Reading mutations in a minibinder against TsaE

The target is the tRNA threonylcarbamoyladenosine biosynthesis protein TsaE, from Gammaproteobacteria.

Target sequence: MNDSSEYQIELNSESEMVSFGQRLGVACEGDATLFLRGNLGMGKTTLCRGVLQAHGHSGAVKSPTYTLVEPYELPTTLIYHFDLYRLADPEELEYLGIRDYFSEPAIRLIEWPDQGAGELPEPDLALQIERNDEGRIVVCEAKSLTGRQILNRLRGNSVEDISGAQYSG

Starting minibinder sequence: NFEEKKKKKLKEFKKIFKIPKKFKELINKAPPKTRRKLRKKQLKLFSIFRRMKASGDEEEVNELYEEFMEAFKEYLELFLKILKEQQ

A model of the two together, with the target as the first chain:
């Protein structure tokens, strides 16, 4: 069944992953919670770099494996980049004050979300990144109305060439 | 011994992260920018706490303890200022 709650894309390079992250960042606007799943090296942090770039970040982006969260207070957007890979136990999220990171509009990029199961709210969008031949496939699943709106904006950007005046062939 | 002393220090630090409900309610009344400032100071404390917990080196733990206490003074100053302004 074709489900409007799902979007997928094949990406064949690091630069394509960054570009997709930029499109996703625009589609999120200013308030969204994204769960990012995939094994080590699948491109979760590369995708996050694209999202941050879409909102005006121009520096290095490293996953905050040790601190669990890195705040980005950008000109018009608040972005929190989480990496729960090294979370020792879920109680540490209470010491971090995890609920406070959901108390105002922000984009929350959460790598390794299953490490925090039981302490995280439901996401708007869940992404699974897997190997596909020499590249990657990213499957996005909407988990909320906001998630569906994000996917619709992503589809509008890719469908624009077909239904808009840009498609020449 | 070292492990017992480290365990006691970590136990005391856990209390700092457990803010009583009435104080949390007052903090939640502060402007978002002020709350983000306090959250950044709390994140610094949490980062040092995790570094201490992971370390098996007594000299490193002692240095992190001093670093935590310096950061805690800054955190506590802002925390108390917020409580005074919001009561």
């Amino acid at each position: 069944m074709n489900d409007s709650s799902e979007y997928q894309i094949e990406l064949n390079s690091e630069s394509e992953m960054v570009s997709f992250g930029q499109r996703l960042g625009v589609a999120c606007e200013g308030d969204a919670t994204l769960f990012l799943r995939g094994n080590l090296g699948m491109g979760k942090t590369t995708l996050c770099r694209g999202v941050l770039q879409a909102h005006g970040h121009s520096g290095a982006v490293k996953s905050p494996t040790y601190t669990l969260v890195e705040p980005y207070e950008l000109p018009t957007t608040l972005i929190y980049h989480f990496d729960l890979y090294r979370l020792a136990d879920p109680e540490e999220l209470e010491y971090l004050g995890i609920r406070d990171y959901f108390s105002e509009p922000a984009i929350r990029l959460i790598e390794w979300p299953d490490q925090g199961a039981g302490e995280l709210p439901e996401p708007d969008l869940a992404l699974q990144i897997e190997r596909n031949d020499e590249g990657r496939i990213v499957v996005c699943e909407a988990k909320s109305l906001t998630g569906r709106q994000i996917l619709n904006r992503l589809r509008g950007n890719s469908v624009e060439d077909i239904s808009g005046a840009q498609y020449s062939g | 011994n070292f492990e017992e002393k480290k365990k006691k220090k970590l136990k005391e630090f856990k209390k700092i992260f457990k803010i009583p409900k009435k104080f949390k309610e007052l903090i939640n009344k502060a402007p978002p920018k002020t709350r983000r400032k306090l959250r950044k100071k709390q994140l610094k404390l949490f980062s040092i706490f995790r570094r201490m917990k992971a370390s098996g080196d007594e000299e490193e733990v002692n240095e992190l303890y001093e670093e935590f206490m310096e950061a805690f003074k800054e955190y506590l100053e802002l925390f108390l200022k917020i409580l005074k302004e919001q009561q």

Every structure and binding effect here is a computational prediction, and none comes from an experiment.

With the starting design as the current lead, what happens if the binder takes L43T and K53E? Both sit in its third helix, where L43 rests against the target's V69 and P71, and K53 forms salt bridges with the target's D89 and E92.

Prediction: The mutant ranks far lower and is set aside. T43 shifts to target T67 and hydrogen-bonds to Y101, while E53 puts a negative charge near E92. Lost nonpolar contact and new repulsion probably both contribute.

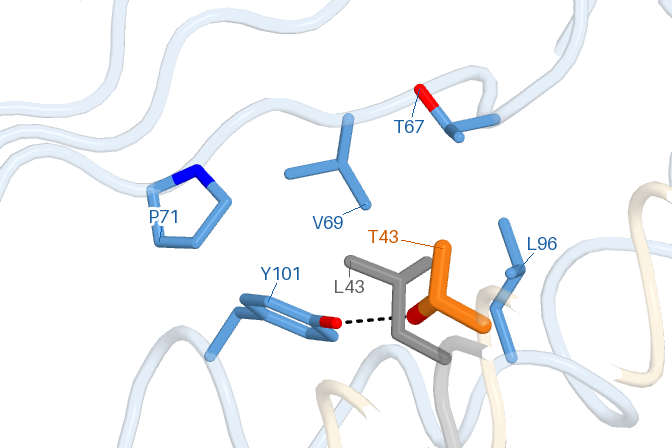
Binder mutation L43T beside target T67, V69, P71 and Y101, with the old side chain gray, the new one orange and target residues blue. In every panel, a dashed line is a polar contact in that particular model; some don't hold up in repeat predictions, and the text doesn't count them.

What about K14V with R36K? The binder's K14, in the first helix, leans on target Y95. Its R36, in the third, lies against target L78 and pairs with E104.

Prediction: Binding is predicted to be weaker, so the current lead stays. V14 still meets Y95, but K36 only grazes E104. Lysine keeps the charge, yet may lack the reach and broad tip that let arginine serve both partners.

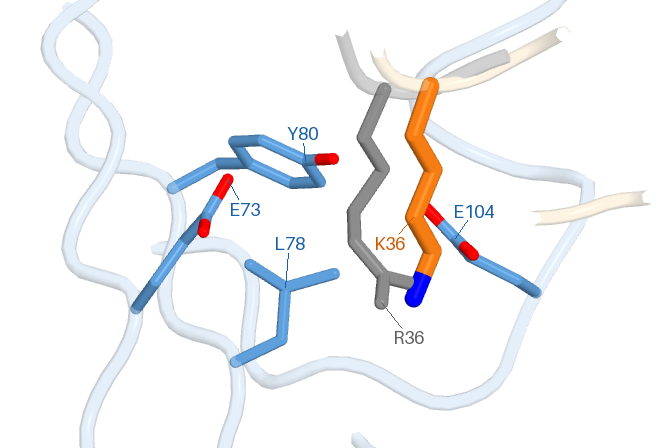
Binder R36K with target E73, L78, Y80 and E104.

How does the binder respond to F17L and R50Q? F17, in the first helix, also contacts target Y95. R50, in the third, hydrogen-bonds to the backbone of the target's loop residues Y66 and R86, lies against L68 and forms a salt bridge with E92.

Prediction: This mutant ranks lower. L17 stays on Y95 and binder K18 picks up target E94, but Q50 hardly reaches Y66 or E92. The shorter, neutral glutamine seems unable to replace arginine's network.

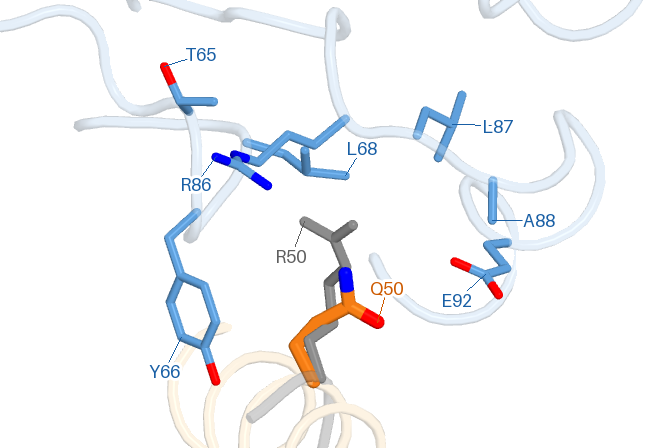
Binder R50Q with target Y66, L68, R86 and E92.

Suppose one hydrophobic residue grows and another shrinks, with L43W and F46L? Binder L43 covers target V69 and P71, while F46, a helical turn away, nestles among the target's L68, E92, Y95 and L96.

Prediction: The pair is predicted to destabilize the complex severely. W43 contacts T67 and V69 and hydrogen-bonds to the V69 backbone, but leaves P71. L46 retains only L96. Extra bulk at one position apparently cannot stand in for a ring at the other.

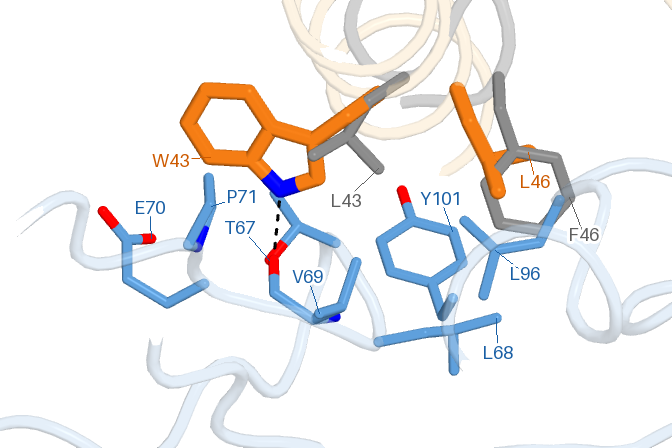
Binder F46L and L43W with target T67, L68, V69, P71 and L96.

Now take L43M with R50E. What follows when the binder's leucine on target V69 and P71 becomes more flexible, and its arginine paired with target E92 reverses charge?

Prediction: The mutant falls far below the current lead. M43 keeps both old partners and adds L96, whereas E50 loses the backbone hydrogen bonds and faces the like charge of E92. The reversal is the likelier cause, though it is not tested alone.

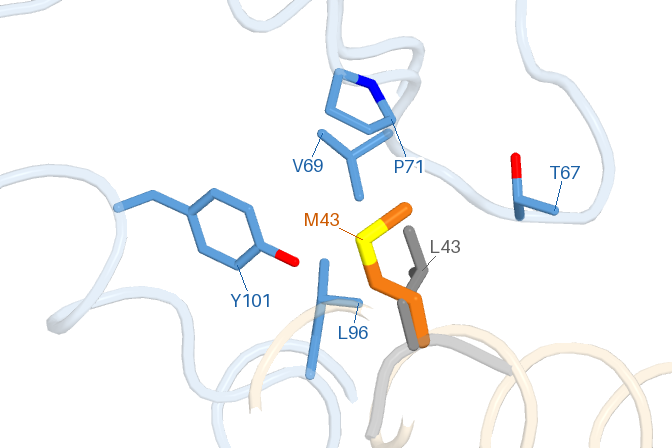
Binder L43M with target V69, P71 and L96.

Would F46N and R50Q suit this surface? They put polar amides in place of the binder's ring beside target L68, Y95 and L96 and its arginine spanning target Y66, R86 and E92.

Prediction: Much weaker binding is expected. N46 hydrogen-bonds to the T67 backbone but keeps only L96 of its old neighbors, and Q50 makes little contact. The drop exceeds that of R50Q with F17L, suggesting that an amide is a poor match for this largely nonpolar patch.

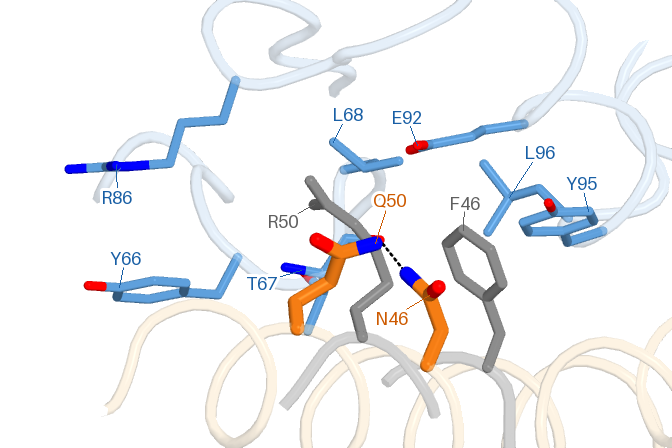
Binder F46N and R50Q with target T67, L68, R86, E92 and L96.

What do the conservative mutations R36K and L43I do? Binder R36 engages target L78 and E104, and L43 sits on the target's strand at V69 and P71.

Prediction: They rank far lower. K36 turns to target E73, giving up the E104 salt bridge, and binder R39 no longer lies against target D100. I43 keeps its partners and adds T67. Its branching near the backbone may fit the helix less well, but the contacts do not explain so large a drop.

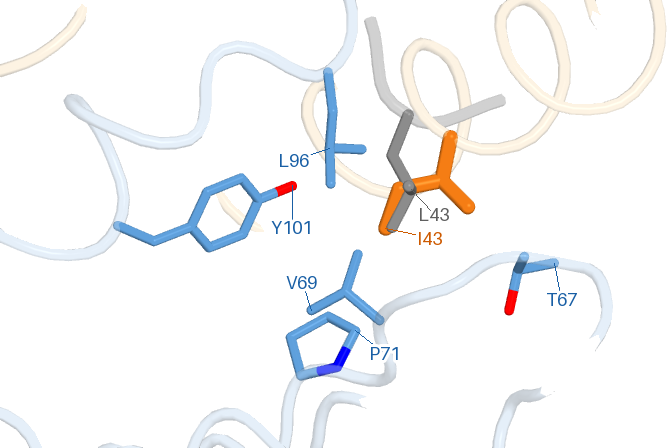
Binder L43I with target T67, V69 and P71.

What if a charge is added in one place and removed in another, through F17K and K53V? Binder F17 touches target Y95, and K53 pairs with the target's acidic D89 and E92.

Prediction: The complex is predicted to be strongly destabilized. K17 still lies along Y95 and hydrogen-bonds to its backbone, but V53 has no lasting partner. As with K53E, the salt bridges vanish, which suggests that this acidic corner favors a positive side chain.

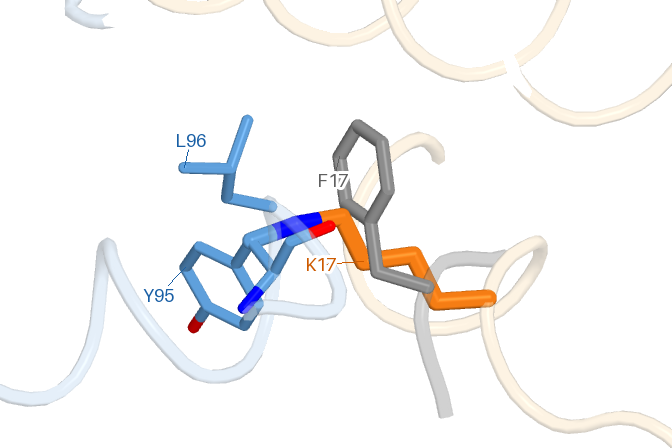
Binder F17K with target Y95 and L96.

How do R39E and R51V fare? In the binder's third helix, R39 hydrogen-bonds to target Y80 and the D100 backbone, rests against D100 and Y101, and pairs with E104. R51 lies on target Y66.

Prediction: The mutant ranks far lower. E39 retains Y80 and Y101 but loses D100 and E104, although binder R35 steps in to pair with E104. V51 still touches Y66. A negative charge among the target's acids is the probable problem.

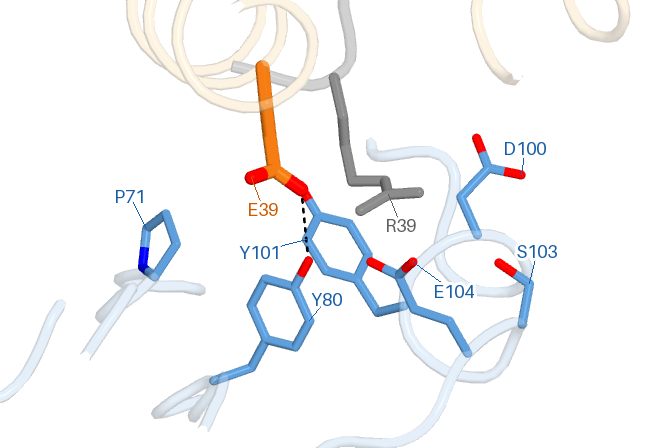
Binder R39E with target Y80, D100, Y101 and E104.

Consider K40M with R50Q. What comes of neutralizing two third-helix residues that form salt bridges, binder K40 with target E73 and binder R50 with target E92?

Prediction: The modelled binding is weaker. M40 settles against target P71 and Y80, and Q50 holds only Y66. Binder K18 gains a salt bridge to target E91, while binder F49 leaves Y95. The new contacts apparently do not repay the lost ones.

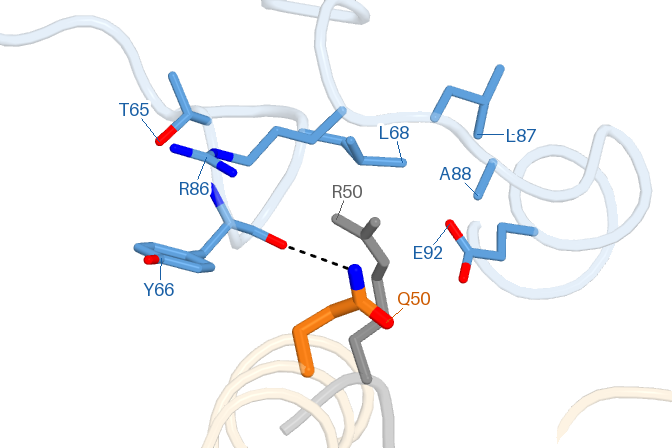
Binder R50Q with target Y66, L68, R86 and E92.

What results from K18Y and R39A? Binder K18, in a loop, just brushes target Y95, while R39 links the target's Y80, D100, Y101 and E104.

Prediction: The ranking drops steeply. Y18 contacts target G97 and hydrogen-bonds to D100 and the Y95 backbone. A39 loses all its former partners and meets T67 instead, which points to a shifted pose. Together with R39E, this suggests that the arginine helps position the helix.

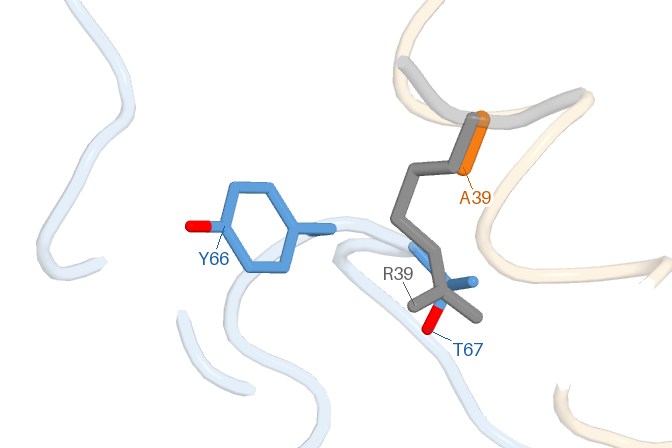
Binder R39A with target Y66 and T67, the old binder laid onto the new pose.

And Q42R with R51K, both in the third helix? Binder Q42 hydrogen-bonds to the backbone of target Y95, and R51 rests on target Y66.

Prediction: The mutant ranks higher and becomes the current lead, carrying both mutations forward. R42 hydrogen-bonds to the backbone of both E94 and Y95 and lies against L96, while K51 has no persistent contact here. Arginine's length and extra hydrogen-bond donors plausibly suit the carbonyls of this target helix, though the two mutations are not separated.

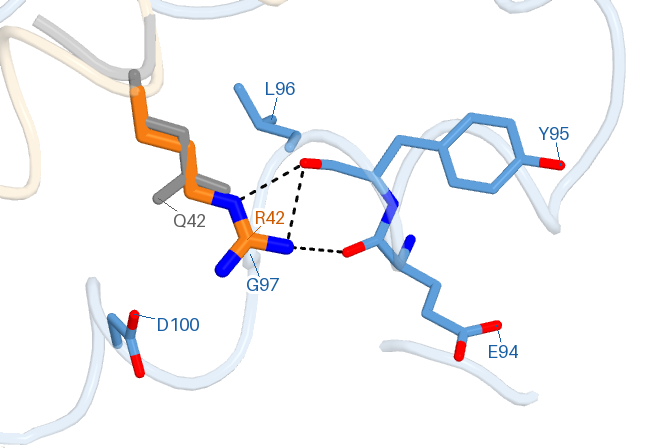
Binder Q42R with target E94, Y95 and L96.

On this new background, what do F17L and R42E do? Binder F17 meets target Y95, and R42 holds the target's backbone at E94 and Y95.

Prediction: The mutant is predicted to bind more weakly than the current lead. L17 keeps Y95, and binder K21 gains a salt bridge to E94. E42, however, cannot donate hydrogen bonds to carbonyls and sits near the like charge of target D100, which probably accounts for the decline.

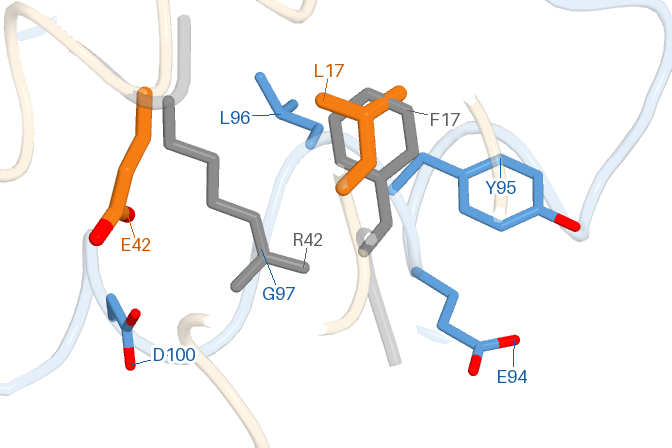
Binder R42E and F17L with target E94, Y95, L96 and D100.

What happens around target Y95 with K14R and F46I? Binder K14 leans on that tyrosine, and F46 touches it along with the target's L68, E92 and L96.

Prediction: A large destabilization of the complex is computed. R14 adds a hydrogen bond to Y95, but I46 loses L68 and E92, and binder R42 lets go of the E94 backbone. Isoleucine is hydrophobic, yet seems too compact to span the patch.

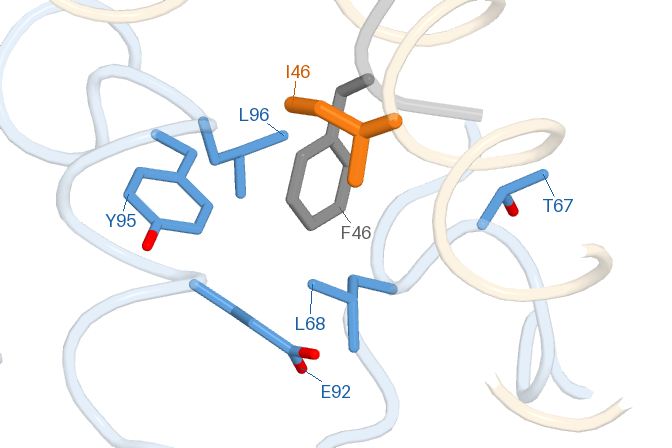
Binder F46I with target L68, E92, Y95 and L96.

Can the aromatic ring move one turn along the helix, through F46A and R50Y? Binder F46 sits between target L68 and Y95, and R50 binds target E92 and the backbone of Y66 and R86.

Prediction: The mutant ranks far lower. A46 touches only Y95 and L96. Y50 covers L68 and E92 and hydrogen-bonds to the E92 backbone, but the salt bridge and the bonds to the target's loops are gone. Ring and charge each appear to matter in their original places.

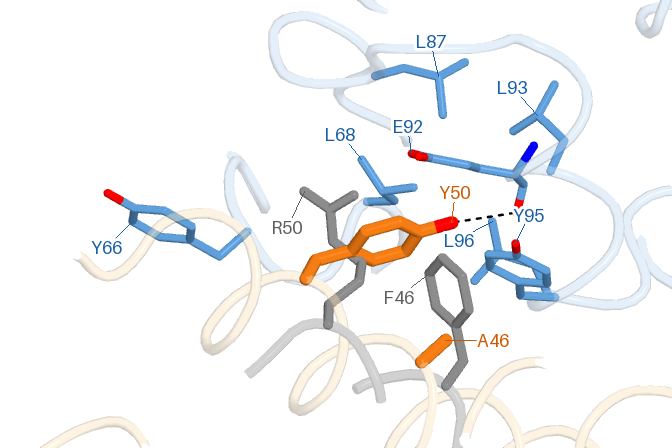
Binder R50Y and F46A with target Y66, L68, E92, Y95 and L96.

What should we expect from K11D and S47G? Binder K11, in the first helix, has no regular target partner, and S47, in the third, only skims target T67.

Prediction: Tighter binding is predicted, and both mutations join the current lead. D11 makes no lasting contact and G47 only brushes Y66 and T67. Nearby, however, binder L43 and F46 now reach T67, and R50 gains a hydrogen bond to the backbone of target T65. Removing the serine side chain may let the helix settle closer to this loop, although a contribution from K11D cannot be excluded.

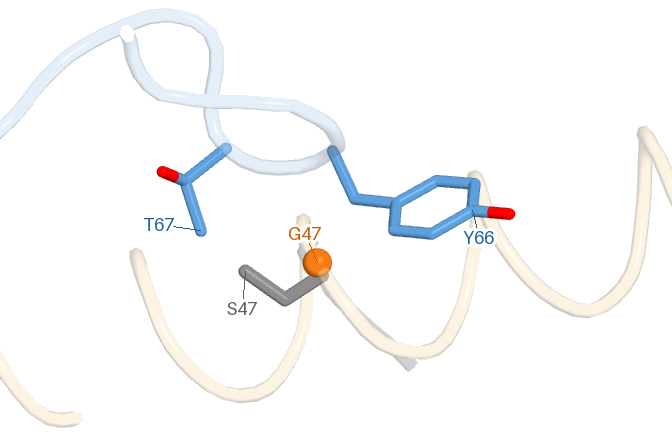
Binder S47G with target Y66 and T67.

How do F46I and F49Y play out in that setting? Binder F46 now touches the target's T67, L68, E92, Y95 and L96, while F49, a turn further on, rests on Y95.

Prediction: The result ranks far below the current lead. I46 keeps only Y95 and L96, and Y49 makes faint contact with E92 and Y95. Binder R39 and R42 also lose hydrogen bonds to the target's backbone. Thinner packing at the center may loosen the whole helix.

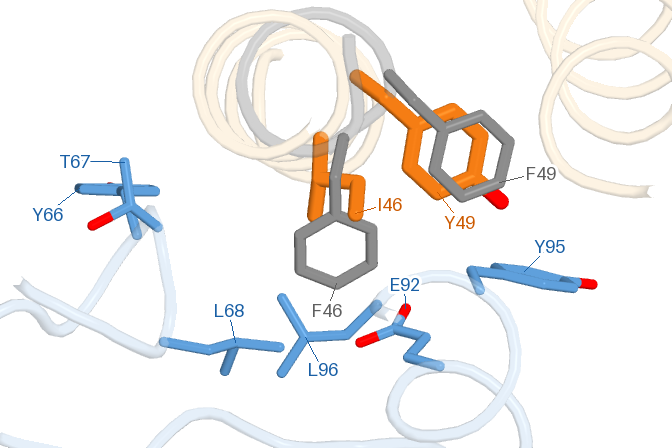
Binder F46I and F49Y with target T67, L68, E92, Y95 and L96.

What is the effect of L43A with E70Q? Binder L43 covers target T67, V69 and P71, while binder E70, in the fourth helix, has no consistent contact with the target.

Prediction: The mutant ranks lower and is not kept. Q70 stays out of contact, A43 only grazes its neighbors, and binder K40 loses its salt bridge to target E73. Lost nonpolar contact is a likely cause. The drop is milder than in the other mutants at position 43, but their different accompanying mutations prevent a direct comparison.

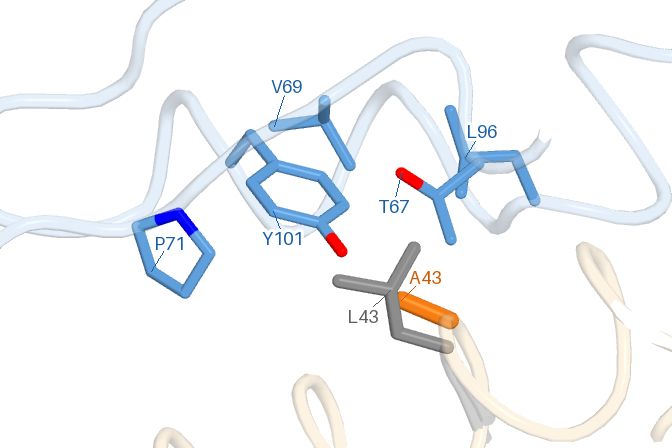
Binder L43A with target T67, V69, P71 and L96.

The best design overall carries K11D, Q42R, S47G and R51K. It ranks higher than the start, and its interface is predicted with confidence.

Final minibinder sequence: NFEEKKKKKLDEFKKIFKIPKKFKELINKAPPKTRRKLRKKRLKLFGIFRKMKASGDEEEVNELYEEFMEAFKEYLELFLKILKEQQ

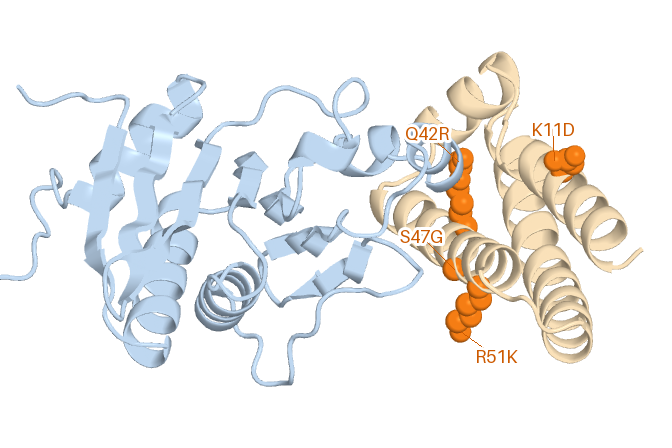
The whole final complex, with the target pale blue, the binder pale orange and the side chains that differ from the start as orange spheres.

What, then, does TsaE want from a binder? Since the mutations come in pairs, each preference is an inference. The predictions favor an interface carried by the binder's third helix, with a nonpolar center: phenylalanine at 46 against target L68, Y95 and L96, and leucine at 43 on T67, V69 and P71. Binder K14, F17 and F49 gather around target Y95. Glycine at 47 may make room for the target's loop, and K51 touches target Y66 in the final model.

Around that center, the predictions favor long, positive side chains. Binder R36 and R39 pair with target E104, K40 with E73, and R50 and K53 with E92. Arginine seems especially suited to 39, 42 and 50, where it also hydrogen-bonds to the target's backbone. The predictions argue against acidic residues at 39, 42, 50 and 53, against smaller side chains at 46, and against trusting a swap at 36 or 43 merely because it looks conservative.